The target is an OmpR/PhoB-type domain-containing protein from a Gammaproteobacteria bacterium; the sequence shown may be one domain of it.

Target sequence: MTQKEFDLALFMFRNIGRVVSRGHMLEMVWATSSKLNTRTVDTHMSRLRSKLAIDEQPLWRLSSIYRHGYRLERLEMQEQD

Starting binder, the first incumbent: RSEYEREVERFFERMERVAEKHPDNERARNAVAEIYDSLAERDGGPDAPPYFRAGGWSPERARRRRRYARRALERDPALLQLYMGFFAALLQ

This is the structural model for those sequences.
């Protein structure tokens, strides 16, 4: 896991349940205001999804919200009663 | 509940063992400290530790953060699996 992947993961953990824009992630994790680098965010989120095995986590979902950004969210467990 | 609390303590012990077994591995020590800081931040209580990045790992720093991290995991048990997966990915 690279330092940027580590930093991005912790940033997303600080923002559980919130939609975080690509621009905000660039500013907070990469310290840049350049909107031209949004592909960097997408590449790192793809790597995080794989490395954290998010799709194998029954209580967590990392969503790409079209035109808005990303959201790491807790999934509700349905009671089996 | 008691079983969950034991699982939480085993996770803390595993992280701390990694940081203590590798005193020359600054990345591992800082990562453990940042995981604790991340969990403690979620508690947000009046005794929440300040976020310092300097100094890295120490047993005293871990003991102080452990209290807040434990409370955060008690409030939101789903966090345990998330952070365990994160720590495991760091070790690879």
């Amino acid at each position: 896991m690279t330092q940027k992947e580590f930093d991005l993961a912790l940033f997303m953990f600080r923002n559980i349940g919130r939609v975080v824009s690509r621009g905000h992630m660039l500013e907070m994790v990469w310290a840049t205001s350049s909107k031209l680098n949004t592909r960097t965010v997408d590449t790192h989120m793809s790597r995080l999804r794989s490395k954290l095995a998010i799709d194998e986590q029954p209580l967590w979902r990392l969503s790409s919200i079209y035109r808005h950004g990303y959201r790491l969210e807790r999934l509700e467990m349905q009671e089996q009663d | 509940r008691s079983e969950y609390e034991r699982e939480v303590e085993r996770f803390f012990e595993r992280m701390e063992r990694v940081a203590e077994k590798h005193p020359d591995n600054e990345r591992a020590r800082n990562a453990v400290a940042e995981i604790y800081d991340s969990l403690a931040e979620r508690d947000g209580g009046p005794d929440a530790p300040p976020y310092f990045r300097a100094g890295g790992w120490s047993p005293e720093r871990a003991r102080r953060r452990r209290r807040y991290a434990r409370r955060a995991l008690e409030r939101d048990p789903a966090l345990l699996q998330l952070y365990m997966g994160f720590f495991a990915a760091l070790l690879q």

Structures and binding outcomes alike were computed by a model; nothing here was measured.

## Design 1: positions 41 and 79

This design carried two mutations, arginine in place of Glu41 on helix 2 and methionine in place of Leu79 on helix 4. It was much less likely to bind than the incumbent, by the model, and the incumbent stayed. Glu41 had formed a salt bridge with the target's Arg14, and Leu79 had lain against the target's Trp60. The model could not place the new design reliably, so its contacts cannot be read. Arginine would set like charge against Arg14, a plausible cause, though the pair was not separated.

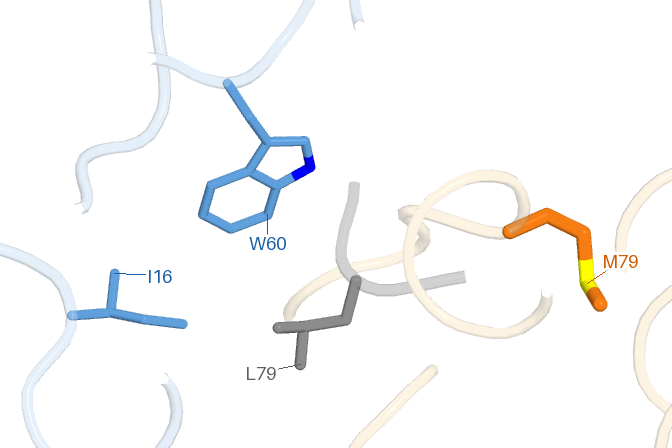
Close-up of methionine in place of the binder's Leu79, laid onto the earlier design's pose, with the target's Ile16 and Trp60; the old side chain is gray, the new one orange and the target's residues blue. Throughout, dashed lines are the polar contacts of just the one model drawn; a bond that most other predictions lack is treated as absent in the text.

## Design 2: positions 27 and 34

Both mutations fell on helix 2: tyrosine in place of Arg27 and leucine in place of Glu34. Together they were computed to be unfavorable, and the incumbent was kept. Tyr27 still hydrogen-bonded to the backbone of the target's Met1, as Arg27 had, and Leu34 touched the target's Phe6 and Leu10 just as Glu34 had. The contacts therefore do not explain the loss.

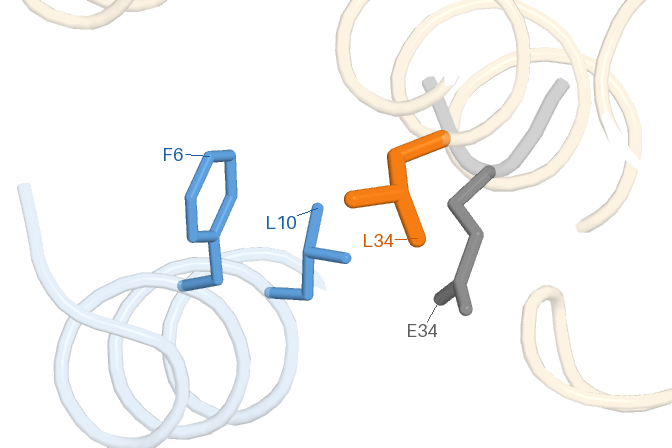
Close-up of leucine in place of the binder's Glu34, with the target's Phe6 and Leu10.

## Design 3: positions 38 and 78

Leucine went in twice, in place of Ser38 on helix 2 and of Ala78 on helix 4. The pair was predicted to destabilize the complex strongly, so the incumbent remained. Ser38 had only grazed the target's Leu10 and Phe13. Ala78 had sat against the target's Leu59, Trp60 and Arg74, with its backbone hydrogen-bonded to Trp60. No reliable placement came back for the new design. Leucine's extra bulk at one or both sites may have been too much.

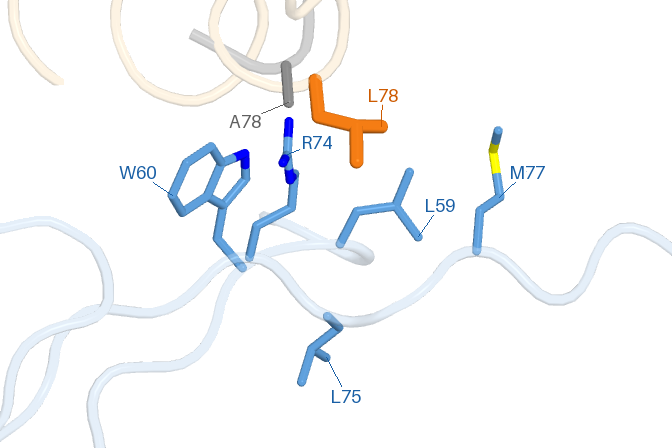
Close-up of leucine in place of the binder's Ala78, with the target's Leu59, Trp60, Arg74, Leu75 and Met77.

## Design 4: positions 31 and 85

Here arginine took the place of Ala31 on helix 2 and of Gly85 on helix 4. The design was more likely to bind, by the model, and became the new incumbent, so both arginines were carried forward. Ala31 had touched the target's Phe6; Arg31 kept that contact and added a hydrogen bond to Gln3. Gly85 had made only marginal contact, whereas Arg85 lay against Leu52 and Ala53 and formed a salt bridge with the target's Glu56. Arg27's hydrogen bond to Met1 was lost. Opposite charge at Glu56 probably helped, but the two arginines were not tested apart.

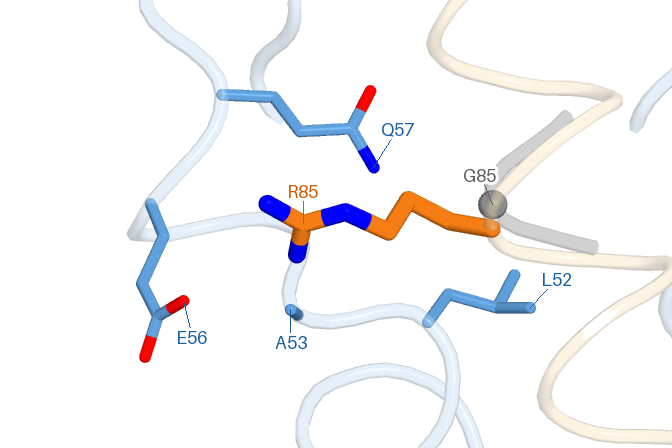
Close-up of arginine in place of the binder's Gly85, with the target's Leu52, Ala53, Glu56 and Gln57.

## Design 5: positions 35 and 76

Tyrosine in place of Ile35, on helix 2, was combined with valine in place of Asp76, in the loop before helix 4. The combination was computed to be highly unfavorable, and the incumbent stood. Ile35 had rested on the target's Phe6, while Asp76 had touched Arg74 and formed a salt bridge with it. The model gave no trustworthy placement for the variant. Valine has no charge to offer Arg74, which may account for part of the loss.

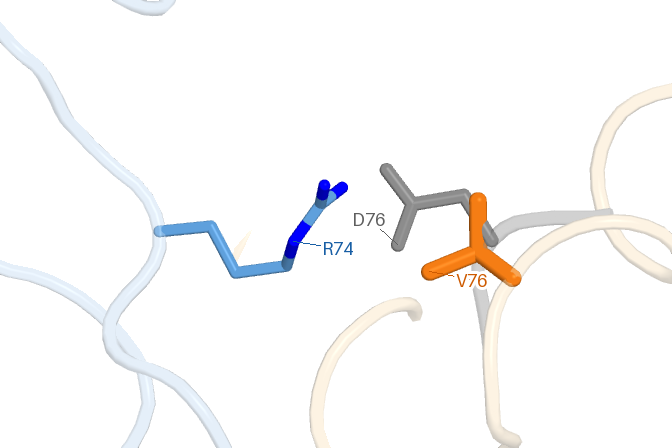
Close-up of valine in place of the binder's Asp76, laid onto the earlier design's pose, with the target's Arg74.

## Design 6: positions 82 and 86

On helix 4, phenylalanine in place of Leu82 was joined by tyrosine in place of Phe86. By the model the result was much less likely to bind, and the incumbent was retained. Leu82 had packed against the target's Phe13 and Trp60, its backbone hydrogen-bonded to Gln57. Phe86 had touched the target's Met1, Phe6, Ala9, Leu10, Phe13 and Leu52. The variant's position was too uncertain to show what replaced these contacts. Tyrosine's polar hydroxyl may suit that greasy surface poorly, but either mutation could be at fault.

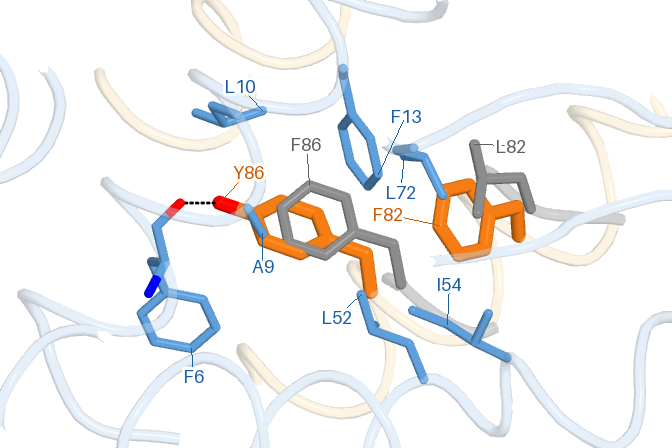
Close-up of phenylalanine in place of the binder's Leu82 and tyrosine in place of its Phe86, with the target's Phe6, Ala9, Leu10, Phe13, Leu52, Ile54 and Leu72.

## Design 7: positions 79 and 90

Two more helix 4 residues changed: lysine in place of Leu79 and isoleucine in place of Leu90. The design was predicted neither to stabilize nor to destabilize the complex appreciably, and the incumbent stayed. Lys79 still lay against the target's Trp60, and Ile90 still touched Phe6. Elsewhere, Ile35 lost its contact with Phe6, and Glu41 its salt bridge with Arg14. The preserved local contacts fit the neutral result, perhaps because lysine's long chain can still cover Trp60.

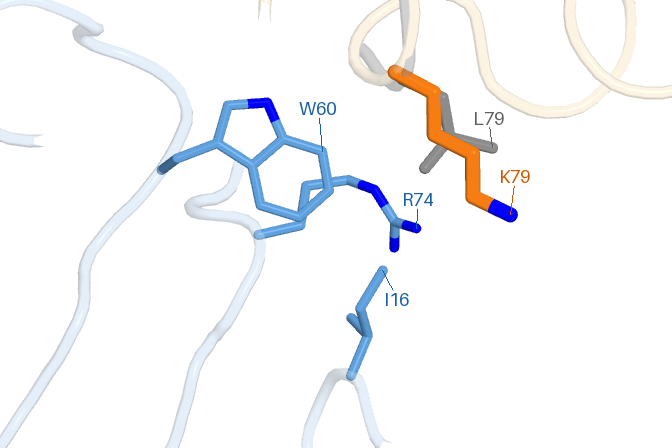
Close-up of lysine in place of the binder's Leu79, with the target's Ile16, Trp60 and Arg74.

## Design 8: positions 42 and 81

Glutamine in place of Arg42 on helix 2 came with alanine in place of Gln81 on helix 4. Their combined effect was computed to be neutral, leaving the incumbent in place. Arg42 had touched the target's Ile16 while lying near Arg74, a like charge; Gln42 instead hydrogen-bonded to the backbone of Phe13. Ala81 kept only a trace of Gln81's contact with the target's Gln57. Relief from like charge may have offset the lost contacts.

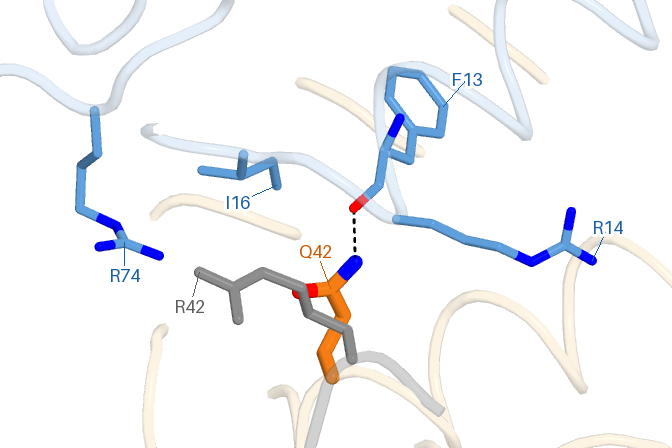
Close-up of glutamine in place of the binder's Arg42, with the target's Phe13, Arg14, Ile16 and Arg74.

## Design 9: positions 81 and 86

This helix 4 pair put glutamate in place of Gln81 and leucine in place of Phe86. The design was about as likely to bind as the incumbent, by the model, and did not replace it. Glu81 still touched the target's Gln57. Leu86 gave up Ala9 but held Met1, Phe6, Leu10, Phe13 and Leu52, and the binder's Ala89 gained a contact with Met1. Leucine is also nonpolar, which probably let it serve on this surface.

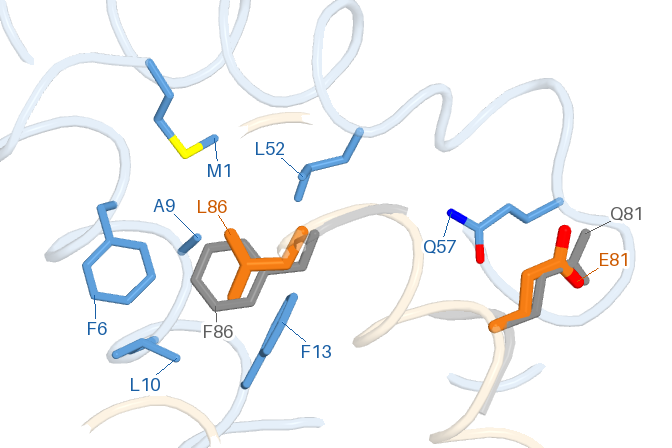
Close-up of glutamate in place of the binder's Gln81 and leucine in place of its Phe86, with the target's Met1, Phe6, Ala9, Leu10, Phe13, Leu52 and Gln57.

## Design 10: positions 79 and 86

Valine in place of Leu79 accompanied arginine in place of Phe86, both on helix 4. The pair was predicted to destabilize the complex strongly, and the incumbent held. Leu79 had lain on the target's Trp60, and Phe86 on the greasy group from Met1 to Leu52. No dependable placement was returned. A charged arginine among those nonpolar side chains is the likelier culprit, though valine's share is unknown.

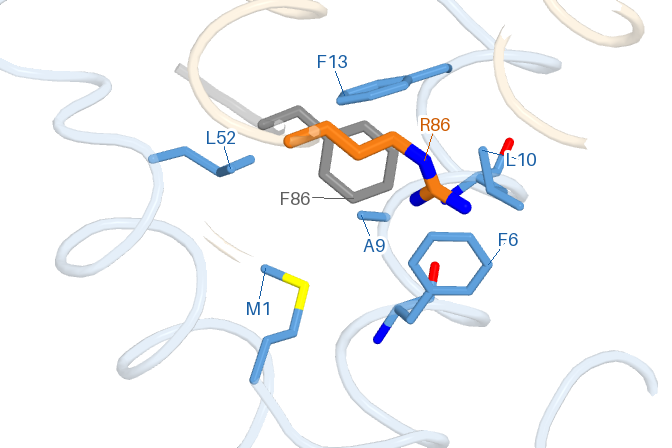
Close-up of arginine in place of the binder's Phe86, laid onto the earlier design's pose, with the target's Met1, Phe6, Ala9, Leu10, Phe13 and Leu52.

## Design 11: positions 1 and 34

Methionine in place of Arg1, in the loop at the start of the chain, was paired with arginine in place of Glu34 on helix 2. The design was computed to be favorable and became the incumbent, carrying both mutations forward. Residue 1 touched nothing on the target before or after. Glu34 had touched the target's Phe6 and Leu10 while lying near Asp7, a like charge. Arg34 kept both contacts and formed a salt bridge with Asp7. That switch from like to opposite charge probably drove the gain.

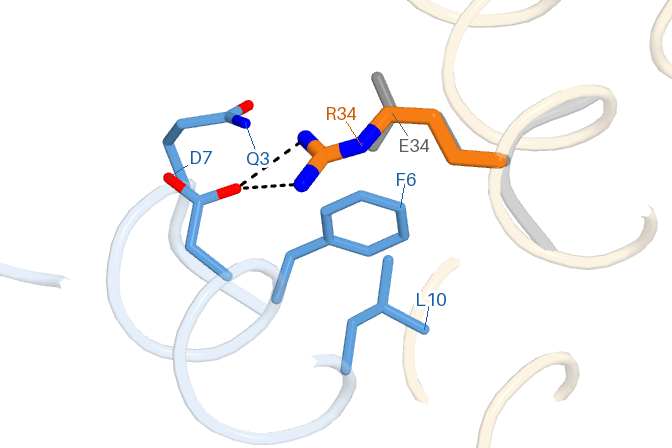
Close-up of arginine in place of the binder's Glu34, with the target's Gln3, Phe6, Asp7 and Leu10.

## Design 12: positions 16 and 86

Aspartate in place of Glu16, on helix 1, was tried with leucine in place of Phe86. The model predicted no real change in binding, and the incumbent remained. Residue 16 lay away from the target in both designs. Leu86 lost Ala9 but kept the other contacts of Phe86. Arg31 gained hydrogen bonds to the backbone of the target's Met1 and Thr2, while Arg27 lost its bond to Gln3, so small gains and losses may have cancelled.

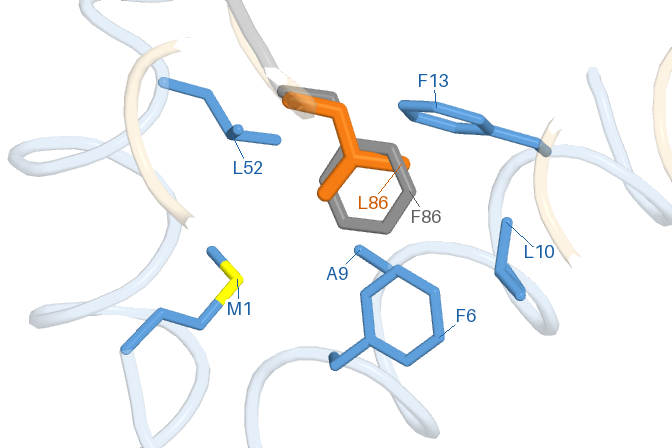
Close-up of leucine in place of the binder's Phe86, paired with aspartate in place of Glu16, with the target's Met1, Phe6, Ala9, Leu10, Phe13 and Leu52.

## Design 13: positions 13 and 86

Another helix 1 residue changed, with aspartate in place of Glu13, again beside leucine in place of Phe86. The design was computed to be neither favorable nor unfavorable, so the incumbent stayed. Residue 13 made no contact with the target. Leu86 lost both Ala9 and Leu10, while the binder's Ile35 gained Phe6 and Ala89 gained Met1. These new nonpolar contacts may have compensated.

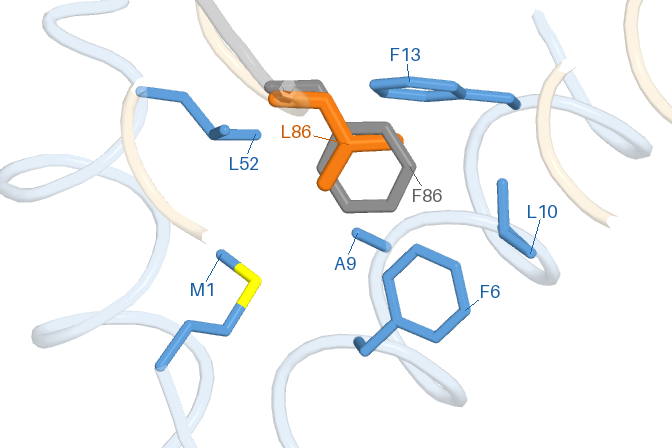
Close-up of leucine in place of the binder's Phe86, paired with aspartate in place of Glu13, with the target's Met1, Phe6, Ala9, Leu10, Phe13 and Leu52.

## Design 14: positions 61 and 86

Glutamate in place of Arg61, on helix 3, joined leucine in place of Phe86. Binding was about equally likely, by the model, and the incumbent was kept. Even a reversed charge at residue 61 had no target contact to disturb. Leu86 again gave up only Ala9, and Ile35 and Ala89 again picked up Phe6 and Met1.

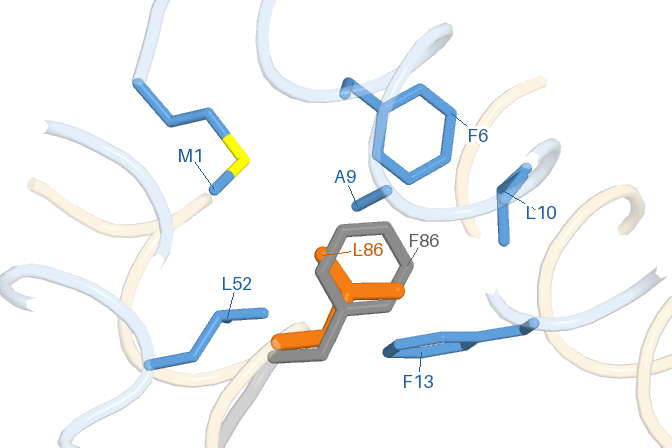
Close-up of leucine in place of the binder's Phe86, paired with glutamate in place of Arg61, with the target's Met1, Phe6, Ala9, Leu10, Phe13 and Leu52.

## Design 15: positions 83 and 92

Alanine in place of Tyr83, on helix 4, was combined with arginine in place of Gln92, at the chain's end. The design was predicted to destabilize the complex strongly, and the incumbent stood. Tyr83 had packed against the target's Phe13; Ala83 reached nothing. Gln92 had made only slight contact with Met1, which Arg92 lost. Arg42 also lost its hydrogen bond to Phe13's backbone. Losing the aromatic ring of Tyr83 probably mattered more than the change at residue 92, but the two were not separated.

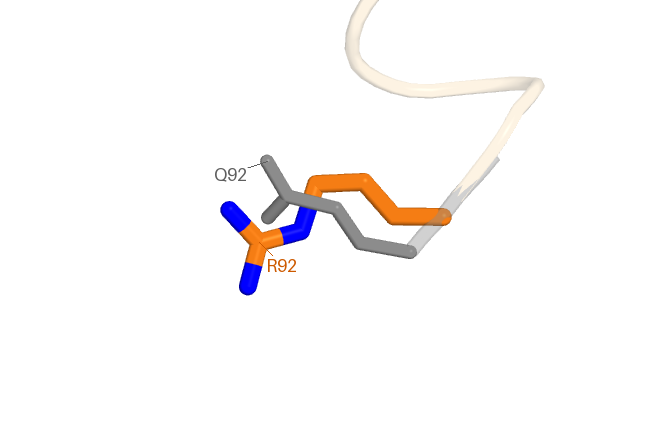
Close-up of arginine in place of the binder's Gln92, with no target residue close enough to be drawn.

## Design 16: positions 41 and 86

Lysine in place of Glu41, on helix 2, was paired with tyrosine in place of Phe86, on helix 4. Together they were computed to be highly unfavorable, and the incumbent remained. The binder settled in a different pose. Glu41's salt bridge with the target's Arg14 disappeared, and Tyr86 touched only Met1 and Leu52. Lysine's like charge near Arg14 and tyrosine's added polarity could each have contributed.

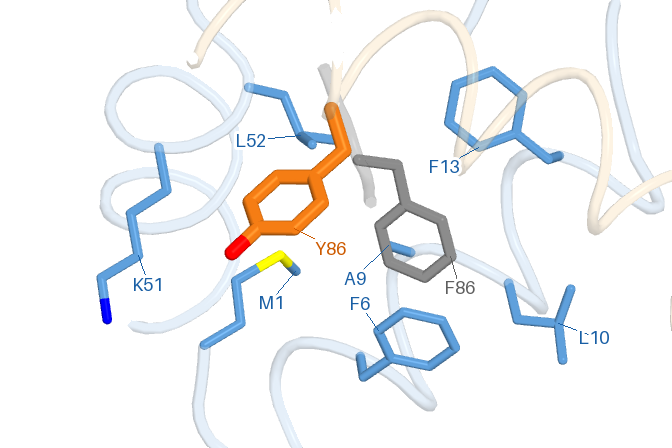
Close-up of tyrosine in place of the binder's Phe86, with the target's Met1, Phe6, Ala9, Leu10, Phe13, Lys51 and Leu52.

## Design 17: positions 78 and 82

Isoleucine in place of Ala78 and glycine in place of Leu82 both fell on helix 4. By the model, the design was much less likely to bind, and the incumbent was retained. Ile78 kept every contact of Ala78, including the backbone hydrogen bond to the target's Trp60. Gly82, lacking a side chain, merely grazed Phe13 and Trp60, where Leu82 had packed. That lost nonpolar surface is the clearer explanation, though isoleucine's bulk may also have cost something.

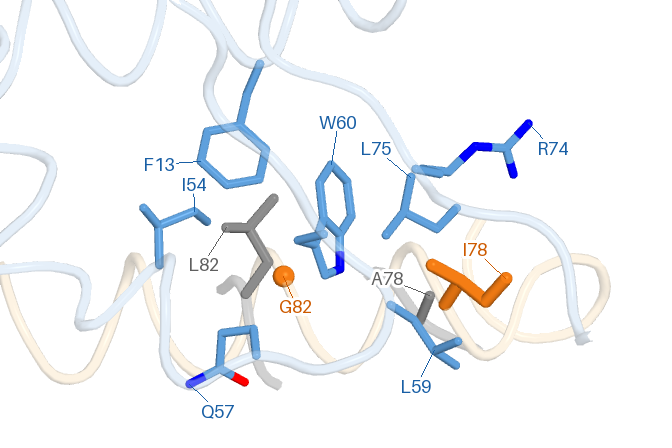
Close-up of isoleucine in place of the binder's Ala78 and glycine in place of its Leu82, with the target's Phe13, Ile54, Gln57, Leu59, Trp60, Arg74, Leu75 and Met77.

## Design 18: positions 32 and 86

Isoleucine in place of Val32, on helix 2, came with leucine in place of Phe86. The complex was predicted to be about as stable as before, and the incumbent stayed. Residue 32 did not meet the target in either design. Leu86 lost only Ala9; Leu90 lost Met1, but Ala89 gained it, which may have kept the balance.

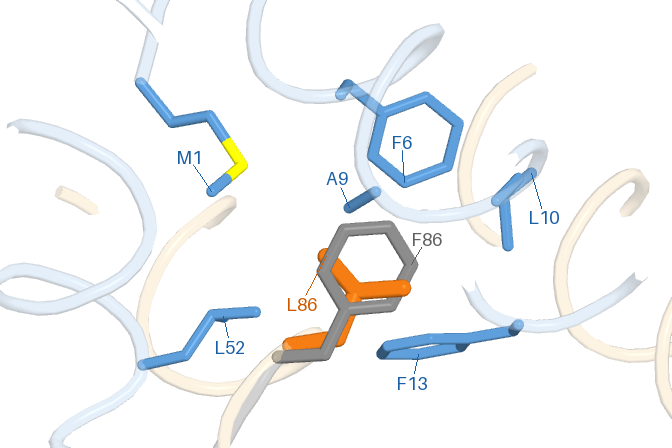
Close-up of leucine in place of the binder's Phe86, paired with isoleucine in place of Val32, with the target's Met1, Phe6, Ala9, Leu10, Phe13 and Leu52.

## Design 19: positions 55 and 86

Alanine in place of Gly55, in a loop, was tried alongside leucine in place of Phe86. The pair was computed to be neutral, and the incumbent was not replaced. Residue 55 had no target contact to alter. Leu86 once more kept all but Ala9, and contacts gained by Ile35 and Ala89 stood against the loss of Arg27's hydrogen bond to the target's Gln3.

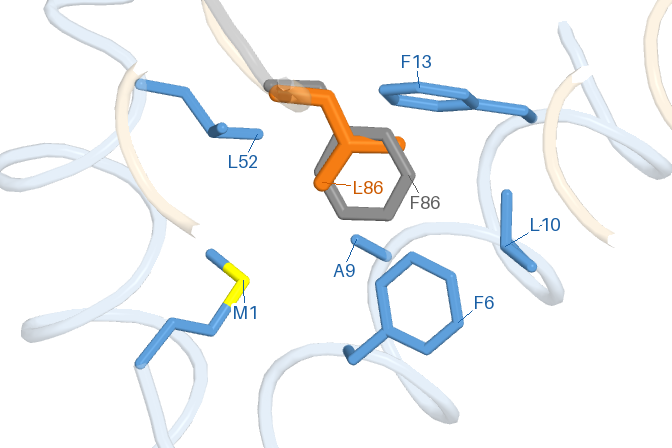
Close-up of leucine in place of the binder's Phe86, paired with alanine in place of Gly55, with the target's Met1, Phe6, Ala9, Leu10, Phe13 and Leu52.

## The best design

The incumbent from Design 11 was the overall best, and was computed to be far more favorable than the starting binder. It carried methionine in place of Arg1 and arginine in place of Ala31, Glu34 and Gly85.

Final binder: MSEYEREVERFFERMERVAEKHPDNERARNRVARIYDSLAERDGGPDAPPYFRAGGWSPERARRRRRYARRALERDPALLQLYMRFFAALLQ

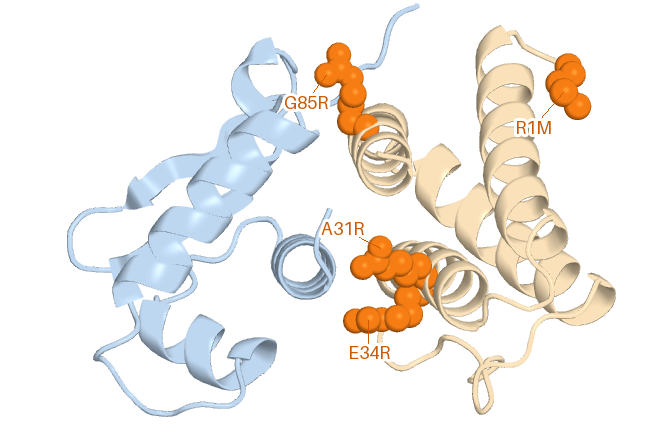
The whole final complex, with the target pale blue, the binder pale orange and the side chains that differ from the start shown as orange spheres.

## What this target wants from a binder

The predictions favor a nonpolar core from helix 4, ringed by charges that oppose the target's own. At position 86, phenylalanine and leucine served about equally against the target's Met1, Phe6, Leu10, Phe13 and Leu52; tyrosine and arginine appeared only in designs that fared far worse. Leucine at 82 and tyrosine at 83 seem worth keeping, as does a small alanine at 78, though every replacement there was tested in a pair. Position 79 is more forgiving, since lysine was tolerated over Trp60.

Around that core, the predictions favor arginine at 34, facing Asp7, and at 85, facing Glu56, with arginine at 31 near Gln3 and Phe6. Glutamate at 41 suits Arg14, and both positively charged replacements came in designs that fared far worse. Aspartate at 76 likewise suits Arg74, on the evidence of a single pair. Positions 42 and 81 tolerated change, and those away from the target, such as 13, 16, 55 and 61, offered little to gain.

What to avoid, then, is like charge facing the target's charged residues, polar or charged groups in the nonpolar core, and the loss of large side chains that fill it. Because mutations came in pairs, the blame assigned to any single one remains an inference.